# Nanobody variants against the SP-beta YorD domain-containing protein

The target was the bacteriophage SP-beta YorD domain-containing protein from Bacillus.

Target sequence: MHVLFYDENYKYAGEDDIEINIEEGEKLPPNSTTTPIPSGLYVPKYDPEKDEWIESATKEYIESVTPPDPEPNPTELLKKQNALLSLQIAKLQADVSALKGGGAS

Starting nanobody, numbered sequentially along the chain: QVQLVESGGGSVQAGGSLRLSCAASGNTDILRYVGWFRQGPGKEREGVASISTRFGFTYYTDSVKGRFTISQDNAKNTIYLQMNSLKPEDTAMYFCAGAPFYPPNRNDPGEYLYWGRGTQVTVSS

Structure prediction before any mutation:
């Protein structure tokens, strides 16, 4: 049977598959439960009166371990920069041509 | 905050072996589970194996049980996947992934937040 352990503060402390015969009067190990941990708990804490696992992590901790939104690829940033520079070069070339033509008149 | 880098991929003949490595860096103490996932051509990404980094409990998808072994070396912050008796159907891009919480389905890629870029494994018949 699959068993989950908790420490002296009821925090999740491990799990194991053990052979135990409850029908013959064998008992679960101390500080253990068969209740599974639900999805998404960062710091699971067992509540023995409700027989459930609850979240005990702070919002600050959860935010600190959540990855940030993806940043733009550095190559894509360089490509955008090159495109902008190319547009500036084209504009400067057009301006220079206009000055030469105006000056020749 | 956590970077995962896979290595050890390559080409082998059917029946051969490869050992993949997933090197973790950054704030690695936040990881609770590390898993290996794979994606074959035209297929969805699927779970292969996972390990609880604090307690060592392991999970395997049925198609790799007895052939693949996941393990960890905490001194090197590295998770290994030893792949033995490789078959052509094991050909895929293999990804290392990490979760800072306890996923209910250890083999579901949607339960993992940190991902490596992958390493290619090709098994020829």
């Amino acid at each position: 049977m699959h068993v989950l352990f908790y420490d002296e503060n009821y925090k999740y402390a491990g799990e194991d598959d053990i052979e135990i015969n409850i029908e013959e009067g064998e008992k679960l190990p101390p500080n253990s439960t068969t209740t599974p941990i639900p999805s998404g708990l960062y710091v699971p804490k067992y509540d023995p009166e409700k027989d459930e696992w609850i979240e005990s992590a702070t919002k600050e901790y959860i935010e600190s371990v959540t990855p940030p939104d993806p940043e733009p690829n550095p190559t894509e940033l360089l490509k955008k920069q090159n495109a902008l520079l190319s547009l500036q070069i084209a504009k400067l070339q057009a301006d220079v041509s206009a000055l030469k033509g105006g000056g020749a008149s | 905050q956590v970077q995962l880098v896979e290595s050890g991929g390559g080409s082998v003949q059917a029946g051969g072996s490869l050992r993949l490595s997933c090197a973790a860096s950054g704030n690695t103490d936040i990881l609770r589970y590390v898993g290996w996932f794979r994606q074959g051509p035209g297929k969805e990404r699927e779970g292969v194996a996972s390990i609880s980094t604090r307690f060592g409990f392991t999970y395997y998808t049925d198609s790799v049980k007895g052939r693949f072994t996941i393990s960890q070396d905490n001194a090197k912050n590295t998770i290994y996947l030893q792949m033995n008796s490789l078959k052509p159907e094991d050909t895929a891009m293999y990804f290392c992934a990490g979760a800072p919480f306890y996923p209910p389905n250890r083999n579901d890629p949607g339960e993992y937040l940190y991902w490596g870029r992958g390493t290619q494994v090709t098994v020829s018949s």

All structures and binding effects described here were predicted by computation, and none was measured experimentally.

## 1. Tyr33Ile

The Tyr33Ile change in the nanobody's CDR1 was predicted to leave binding about the same. It exchanged an aromatic ring and its hydroxyl for a smaller, branched hydrocarbon. Neither the starting design nor the variant could be placed reliably on the target, so no contacts could be compared. The starting design remained the incumbent, the best design so far.

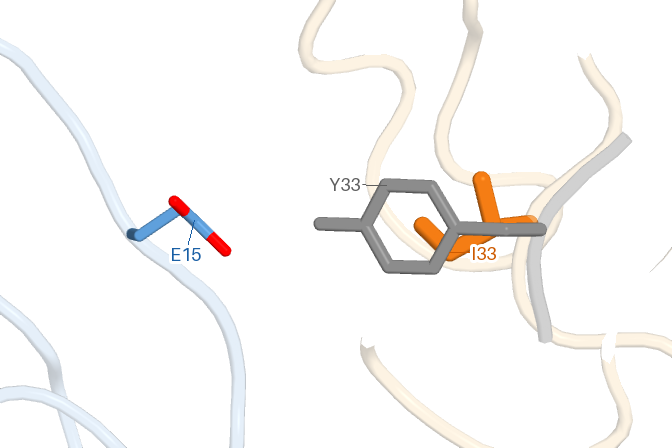
Tyr33Ile near target Glu15, with the old side chain in gray, the new one in orange and target residues in blue. Here and below, any dashes link polar atoms that lie close in one sampled model; a bond that most other predictions lack is treated as absent in the text.

## 2. Ile30Thr, Tyr33Gly and Phe101Trp

Together, Ile30Thr and Tyr33Gly in CDR1 and Phe101Trp in CDR3 were expected to hurt binding. They removed hydrophobic bulk from the first loop and enlarged a ring in the third. The binding position stayed uncertain, and the decline could not be traced to any one change. None was kept.

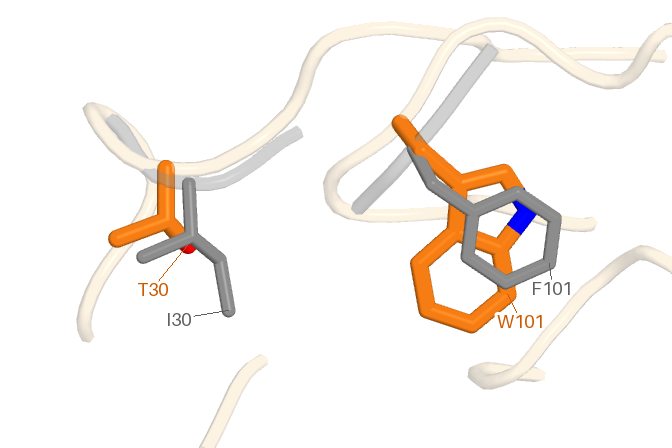
Phe101Trp and Ile30Thr, with the old binder laid onto the new pose and no target residue close enough to be drawn.

## 3. Arg106Lys

Arg106Lys, in CDR3, had little predicted effect on the stability of the complex. It preserved the positive charge while replacing a broad guanidinium group with a compact amine. The variant still lacked a well-defined placement, and the incumbent stood.

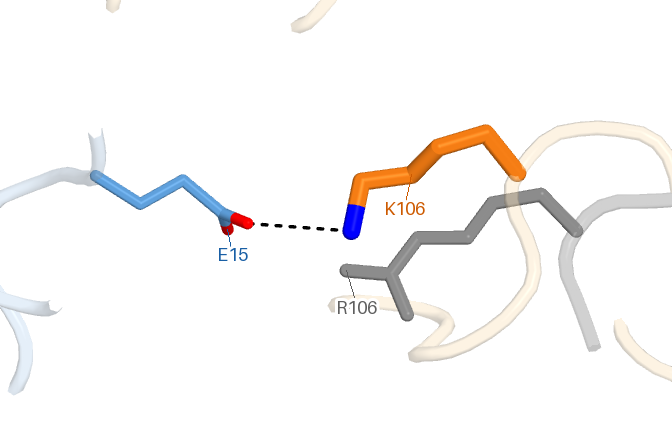
Arg106Lys shown with target Glu15.

## 4. Tyr102Ile

The CDR3 change Tyr102Ile was predicted to destabilize the complex and was not retained. Isoleucine kept hydrophobic character but offered neither a flat ring nor a hydroxyl. Either might have mattered, although neither model was certain enough to show a lost interaction.

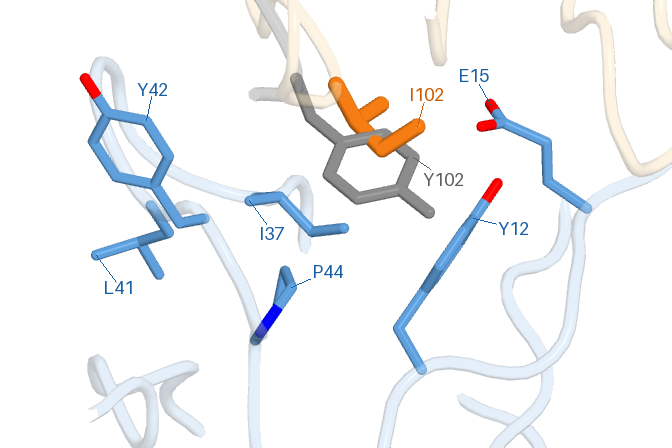
Tyr102Ile among target Tyr12, Glu15, Ile37, Leu41, Tyr42 and Pro44.

## 5. Tyr114Phe

Tyr114Phe, at the end of CDR3, was expected neither to help nor to hurt appreciably. Only a hydroxyl was removed, and how the nanobody sat on the target remained unresolved. The starting design continued as the incumbent.

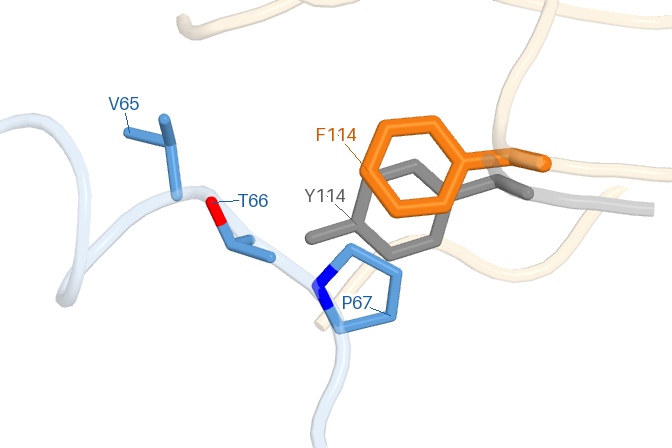
Tyr114Phe beside target Val65, Thr66 and Pro67.

## 6. Phe57Tyr, Arg106Lys and Tyr114Lys

Combining Phe57Tyr in CDR2 with Arg106Lys and Tyr114Lys in CDR3 was predicted to stabilize the complex. Unlike the starting design, this variant took up a well-defined position. Its Tyr57 lay against target Glu15 and Asp16, Lys106 formed a salt bridge with target Glu15, and Lys114 made no consistent contact.

A more polar ring and a positive amine were plausible partners for this acidic stretch. However, Arg106Lys alone had made little difference and the other changes were not tested singly, so the gain belonged to the combination. All three were carried forward in the new incumbent.

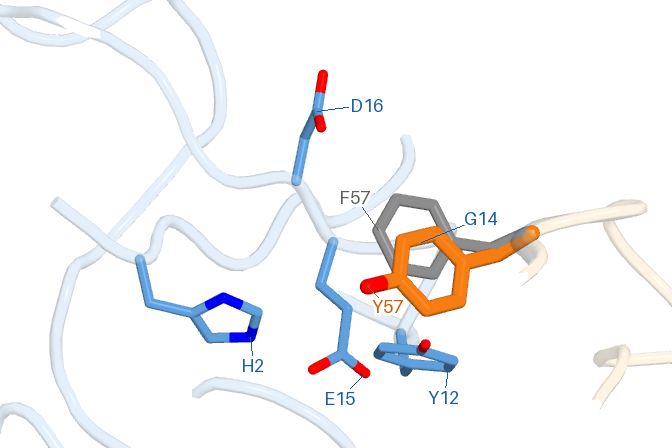
Phe57Tyr near target Tyr12, Gly14, Glu15 and Asp16, with the old binder laid onto the new pose.

## 7. Ile30Trp, Tyr33Ile and Phe55Tyr

A variant carrying Ile30Trp and Tyr33Ile in CDR1 and Phe55Tyr in CDR2 was expected to hurt binding. In the incumbent, Ile30 rested on target Val65, Tyr33 grazed target Tyr12, and Phe55 covered target Tyr12 and Ala13. The variant could no longer be positioned with confidence. A bulky tryptophan may have fitted poorly against the valine, but the other changes could also have contributed. The set was discarded.

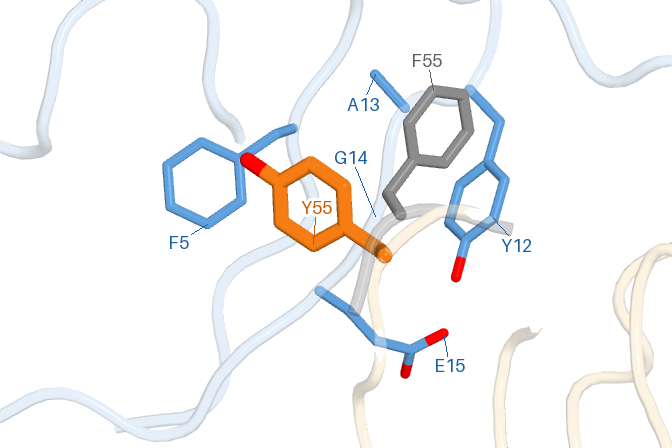
Phe55Tyr beside target Phe5, Tyr12, Ala13, Gly14 and Glu15.

## 8. Ser52Pro

Ser52Pro, in CDR2, was predicted to destabilize the complex severely. Ser52 had no persistent contact with the target, yet its replacement left the binding position undefined. Proline restricts the backbone and lacks an amide hydrogen, so it may have distorted the loop presenting Phe55 and Tyr57. Serine was kept.

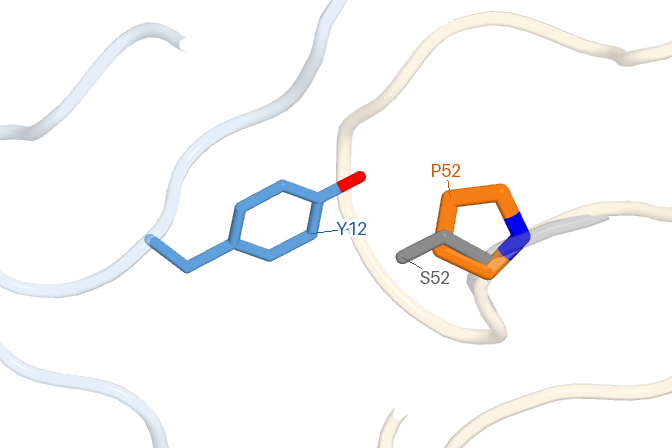
Ser52Pro near target Tyr12, with the variant laid onto the earlier design's pose.

## 9. Pro103Ile

Pro103Ile, in CDR3, was expected to help, and the variant became the incumbent. Neither residue at this position engaged the target steadily. Instead, the neighboring Tyr102 gained a backbone-to-backbone hydrogen bond with target Gly40, while Tyr57 lost its packing against target Glu15. Removing the proline ring may have allowed CDR3 to align its main chain more closely with the target's loop, making the benefit indirect.

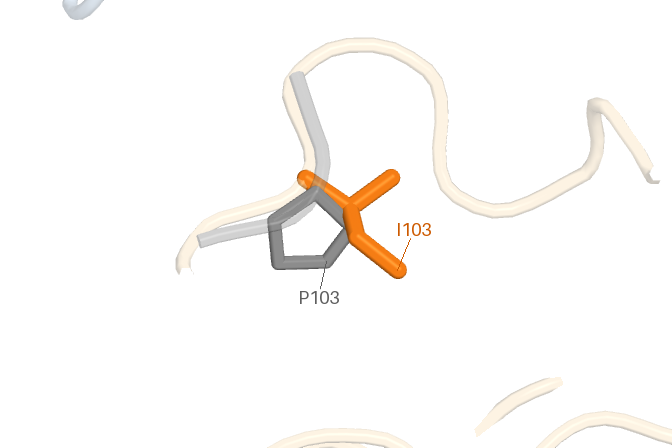
Pro103Ile, with no target residue close enough to be drawn.

## 10. Tyr33Trp, Pro100Arg and Pro104Val

Tyr33Trp in CDR1, with Pro100Arg and Pro104Val in CDR3, was predicted to destabilize the complex. Trp33 only brushed target Tyr12 and Glu15, and Val104 sat against target Ser39 as the proline had. Pro100 had rested on target Tyr42, whereas Arg100 lay along target Val65 and Pro67 and hydrogen-bonded to the Val65 backbone.

The nanobody shifted, and its Tyr57 gained contacts with target Glu15, Asp16 and Asp17. Meanwhile, Phe101 lost its packing on target Gly40, Tyr102 its backbone hydrogen bond to that glycine, and Glu111 its hydrogen bond to target Ser39. The weakened hold on this loop apparently outweighed the new contacts, though no single change could be blamed. The incumbent was retained.

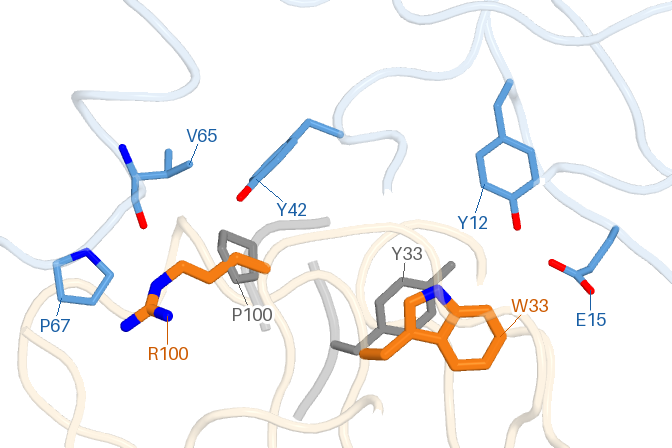
Pro100Arg and Tyr33Trp with target Tyr12, Glu15, Tyr42, Val65 and Pro67.

## 11. Tyr102Lys

The CDR3 change Tyr102Lys was expected to hurt binding greatly. In the incumbent, Tyr102 nestled against target Tyr12, Glu15 and Ile37 and hydrogen-bonded to Glu15, while its backbone paired with those of target Gly40 and Leu41. The lysine variant had no dependable placement and was dropped. Although lysine could in principle pair with the glutamate, its flexible, charged chain probably substituted poorly for a ring in this partly hydrophobic site.

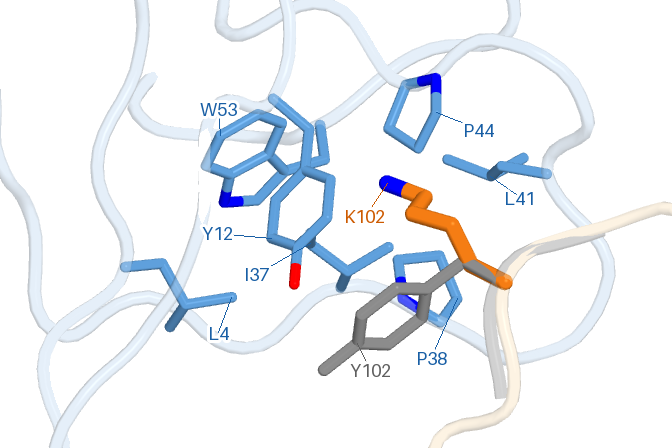
Tyr102Lys among target Leu4, Tyr12, Ile37, Pro38, Leu41 and Pro44, with the variant laid onto the earlier design's pose.

## 12. Tyr102Gly

With Tyr102Gly, the predicted result was a large destabilization, and the incumbent stayed. Glycine retained the backbone groups that had bonded to target Gly40 and Leu41, yet no clear binding position emerged. This suggested that the main-chain pairing depended on a side chain anchored against target Tyr12, Glu15 and Ile37. Added loop flexibility may also have contributed.

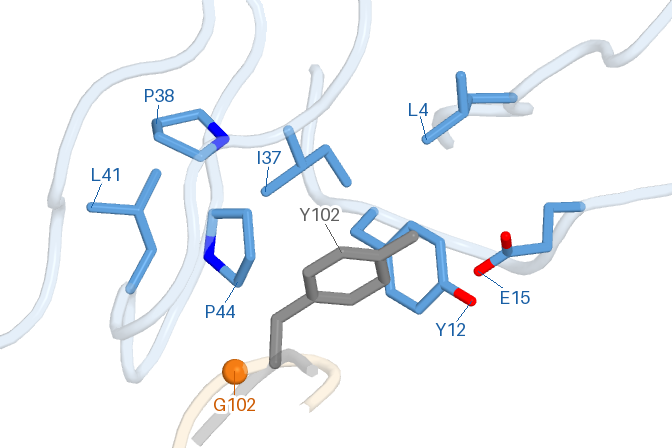
Tyr102Gly among target Tyr12, Glu15, Ile37, Leu41 and Pro44, with the variant laid onto the earlier design's pose.

## 13. Arg32Tyr

Arg32Tyr, in CDR1, was predicted to leave the complex about as stable as before. Arg32 had only skimmed target Tyr61, whereas Tyr32 settled against target Tyr12 and Pro44. The nanobody's Tyr33 also gained hydrogen bonds to target Tyr12 and Glu15, and its Arg54 gained one to target Tyr61. The contacts did not explain why this richer interface brought no clear gain. The change was not carried forward.

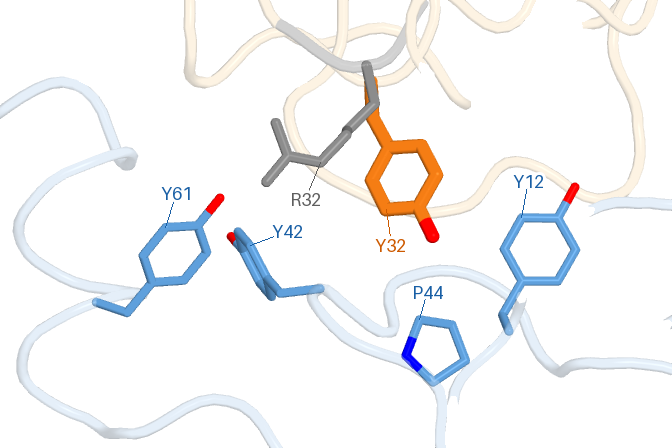
Arg32Tyr with target Tyr12, Tyr42, Pro44 and Tyr61.

## 14. Tyr102Leu

Tyr102Leu was expected to hurt substantially. Leucine offered hydrophobic bulk for target Tyr12 and Ile37 but no hydrogen bond for target Glu15, and the modelled placement became unreliable. Taken with the isoleucine, lysine and glycine variants, this suggested that the site favored tyrosine's combination of a flat ring and a polar tip. Tyr102 was retained.

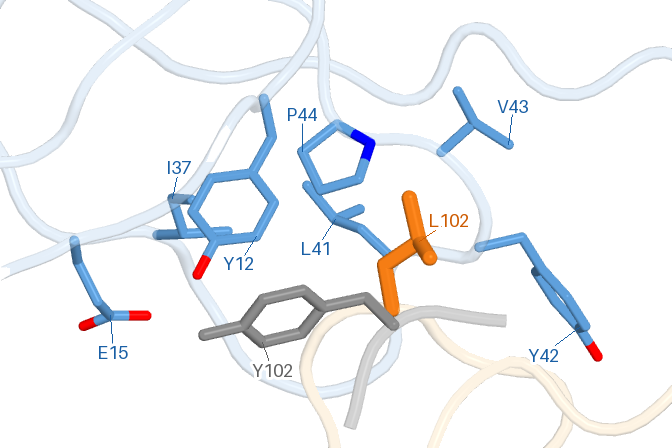
Tyr102Leu among target Tyr12, Glu15, Ile37, Leu41, Tyr42 and Pro44.

## 15. Pro104Tyr

Pro104Tyr, in CDR3, was predicted to stabilize the complex strongly. Pro104 had lain against target Ser39, whereas Tyr104 packed against target Pro36 and formed a backbone hydrogen bond to Ser39. Tyr57 regained its packing on target Glu15 and hydrogen-bonded to that residue's backbone, while Lys106 lost its salt bridge to the same glutamate.

Aromatic rings pack well against proline, and replacing Pro104 also freed a backbone amide. Both features may have contributed. Valine at this position had only preserved the old contact, although it was tested alongside other changes. The variant became the incumbent.

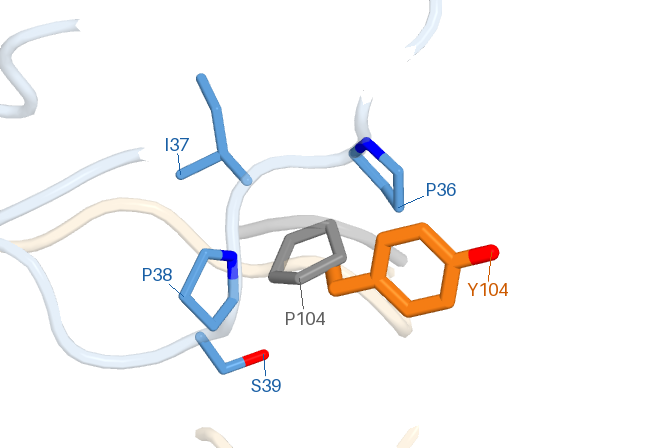
Pro104Tyr beside target Pro36, Ile37, Pro38 and Ser39.

## 16. Phe55Tyr, Glu111Asp and Leu113His

The combination of Phe55Tyr in CDR2 with Glu111Asp and Leu113His in CDR3 was expected to hurt binding. Tyr55 kept phenylalanine's packing over target Tyr12, Ala13 and Gly14 and added a hydrogen bond to the Tyr12 backbone. Asp111 preserved the hydrogen bond to target Ser39, and His113 lightly touched target Pro67, where leucine had made no stable contact. These contacts did not account for the decline, and the changes were not separated. The incumbent stood.

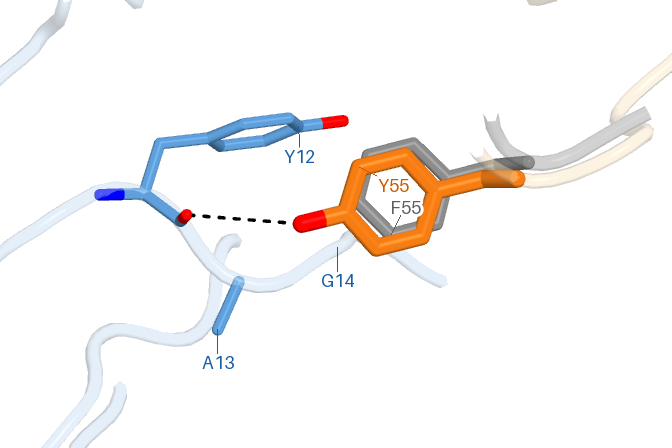
Phe55Tyr over target Tyr12, Ala13 and Gly14.

## Final design and target preferences

The best design overall was variant 15, which carried Phe57Tyr, Pro103Ile, Pro104Tyr, Arg106Lys and Tyr114Lys. It was predicted to form a much more stable complex than the starting nanobody, with a confidently modelled interface.

Final sequence: QVQLVESGGGSVQAGGSLRLSCAASGNTDILRYVGWFRQGPGKEREGVASISTRFGYTYYTDSVKGRFTISQDNAKNTIYLQMNSLKPEDTAMYFCAGAPFYIYNKNDPGEYLKWGRGTQVTVSS

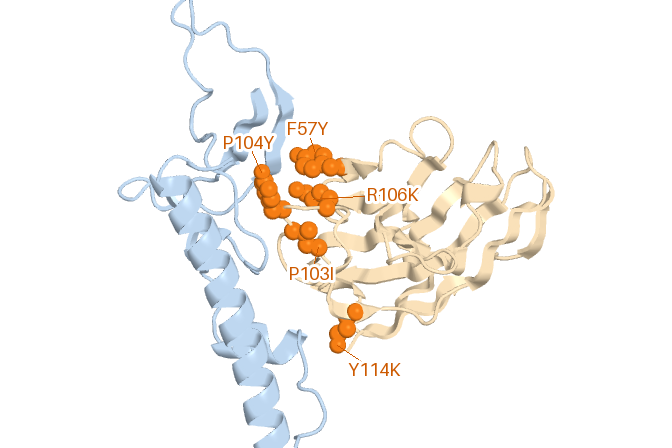
The whole final complex, with the target in pale blue, the binder in pale orange and side chains that differ from the start as orange spheres.

The predictions favored a CDR3 fitted along the target loop from Pro36 to Tyr42. Its center was Tyr102, with a ring against target Tyr12 and Ile37, a hydrogen bond to Glu15, and a backbone paired with Gly40 and Leu41. Isoleucine was preferred to proline at nanobody position 103, and tyrosine at 104, where it reached target Pro36. The ring side chains of Pro100 and Phe101 covered target Tyr42, and Glu111 supplied a polar partner for target Ser39.

In CDR2, the favored design placed aromatic residues along the target's strand, with Phe55 over Tyr12 to Gly14 and Tyr57 at Glu15. At the edge, the aliphatic Ile30 met target Val65 and the framework's Gln1 met target Pro67, although the individual value of these supporting contacts was not isolated.

The predictions argued against aliphatic, lysine or glycine replacements for Tyr102, against proline at nanobody position 52, and against combinations that loosened CDR3 from target Ser39 and Gly40. Additional contacts elsewhere did not by themselves ensure better predicted binding.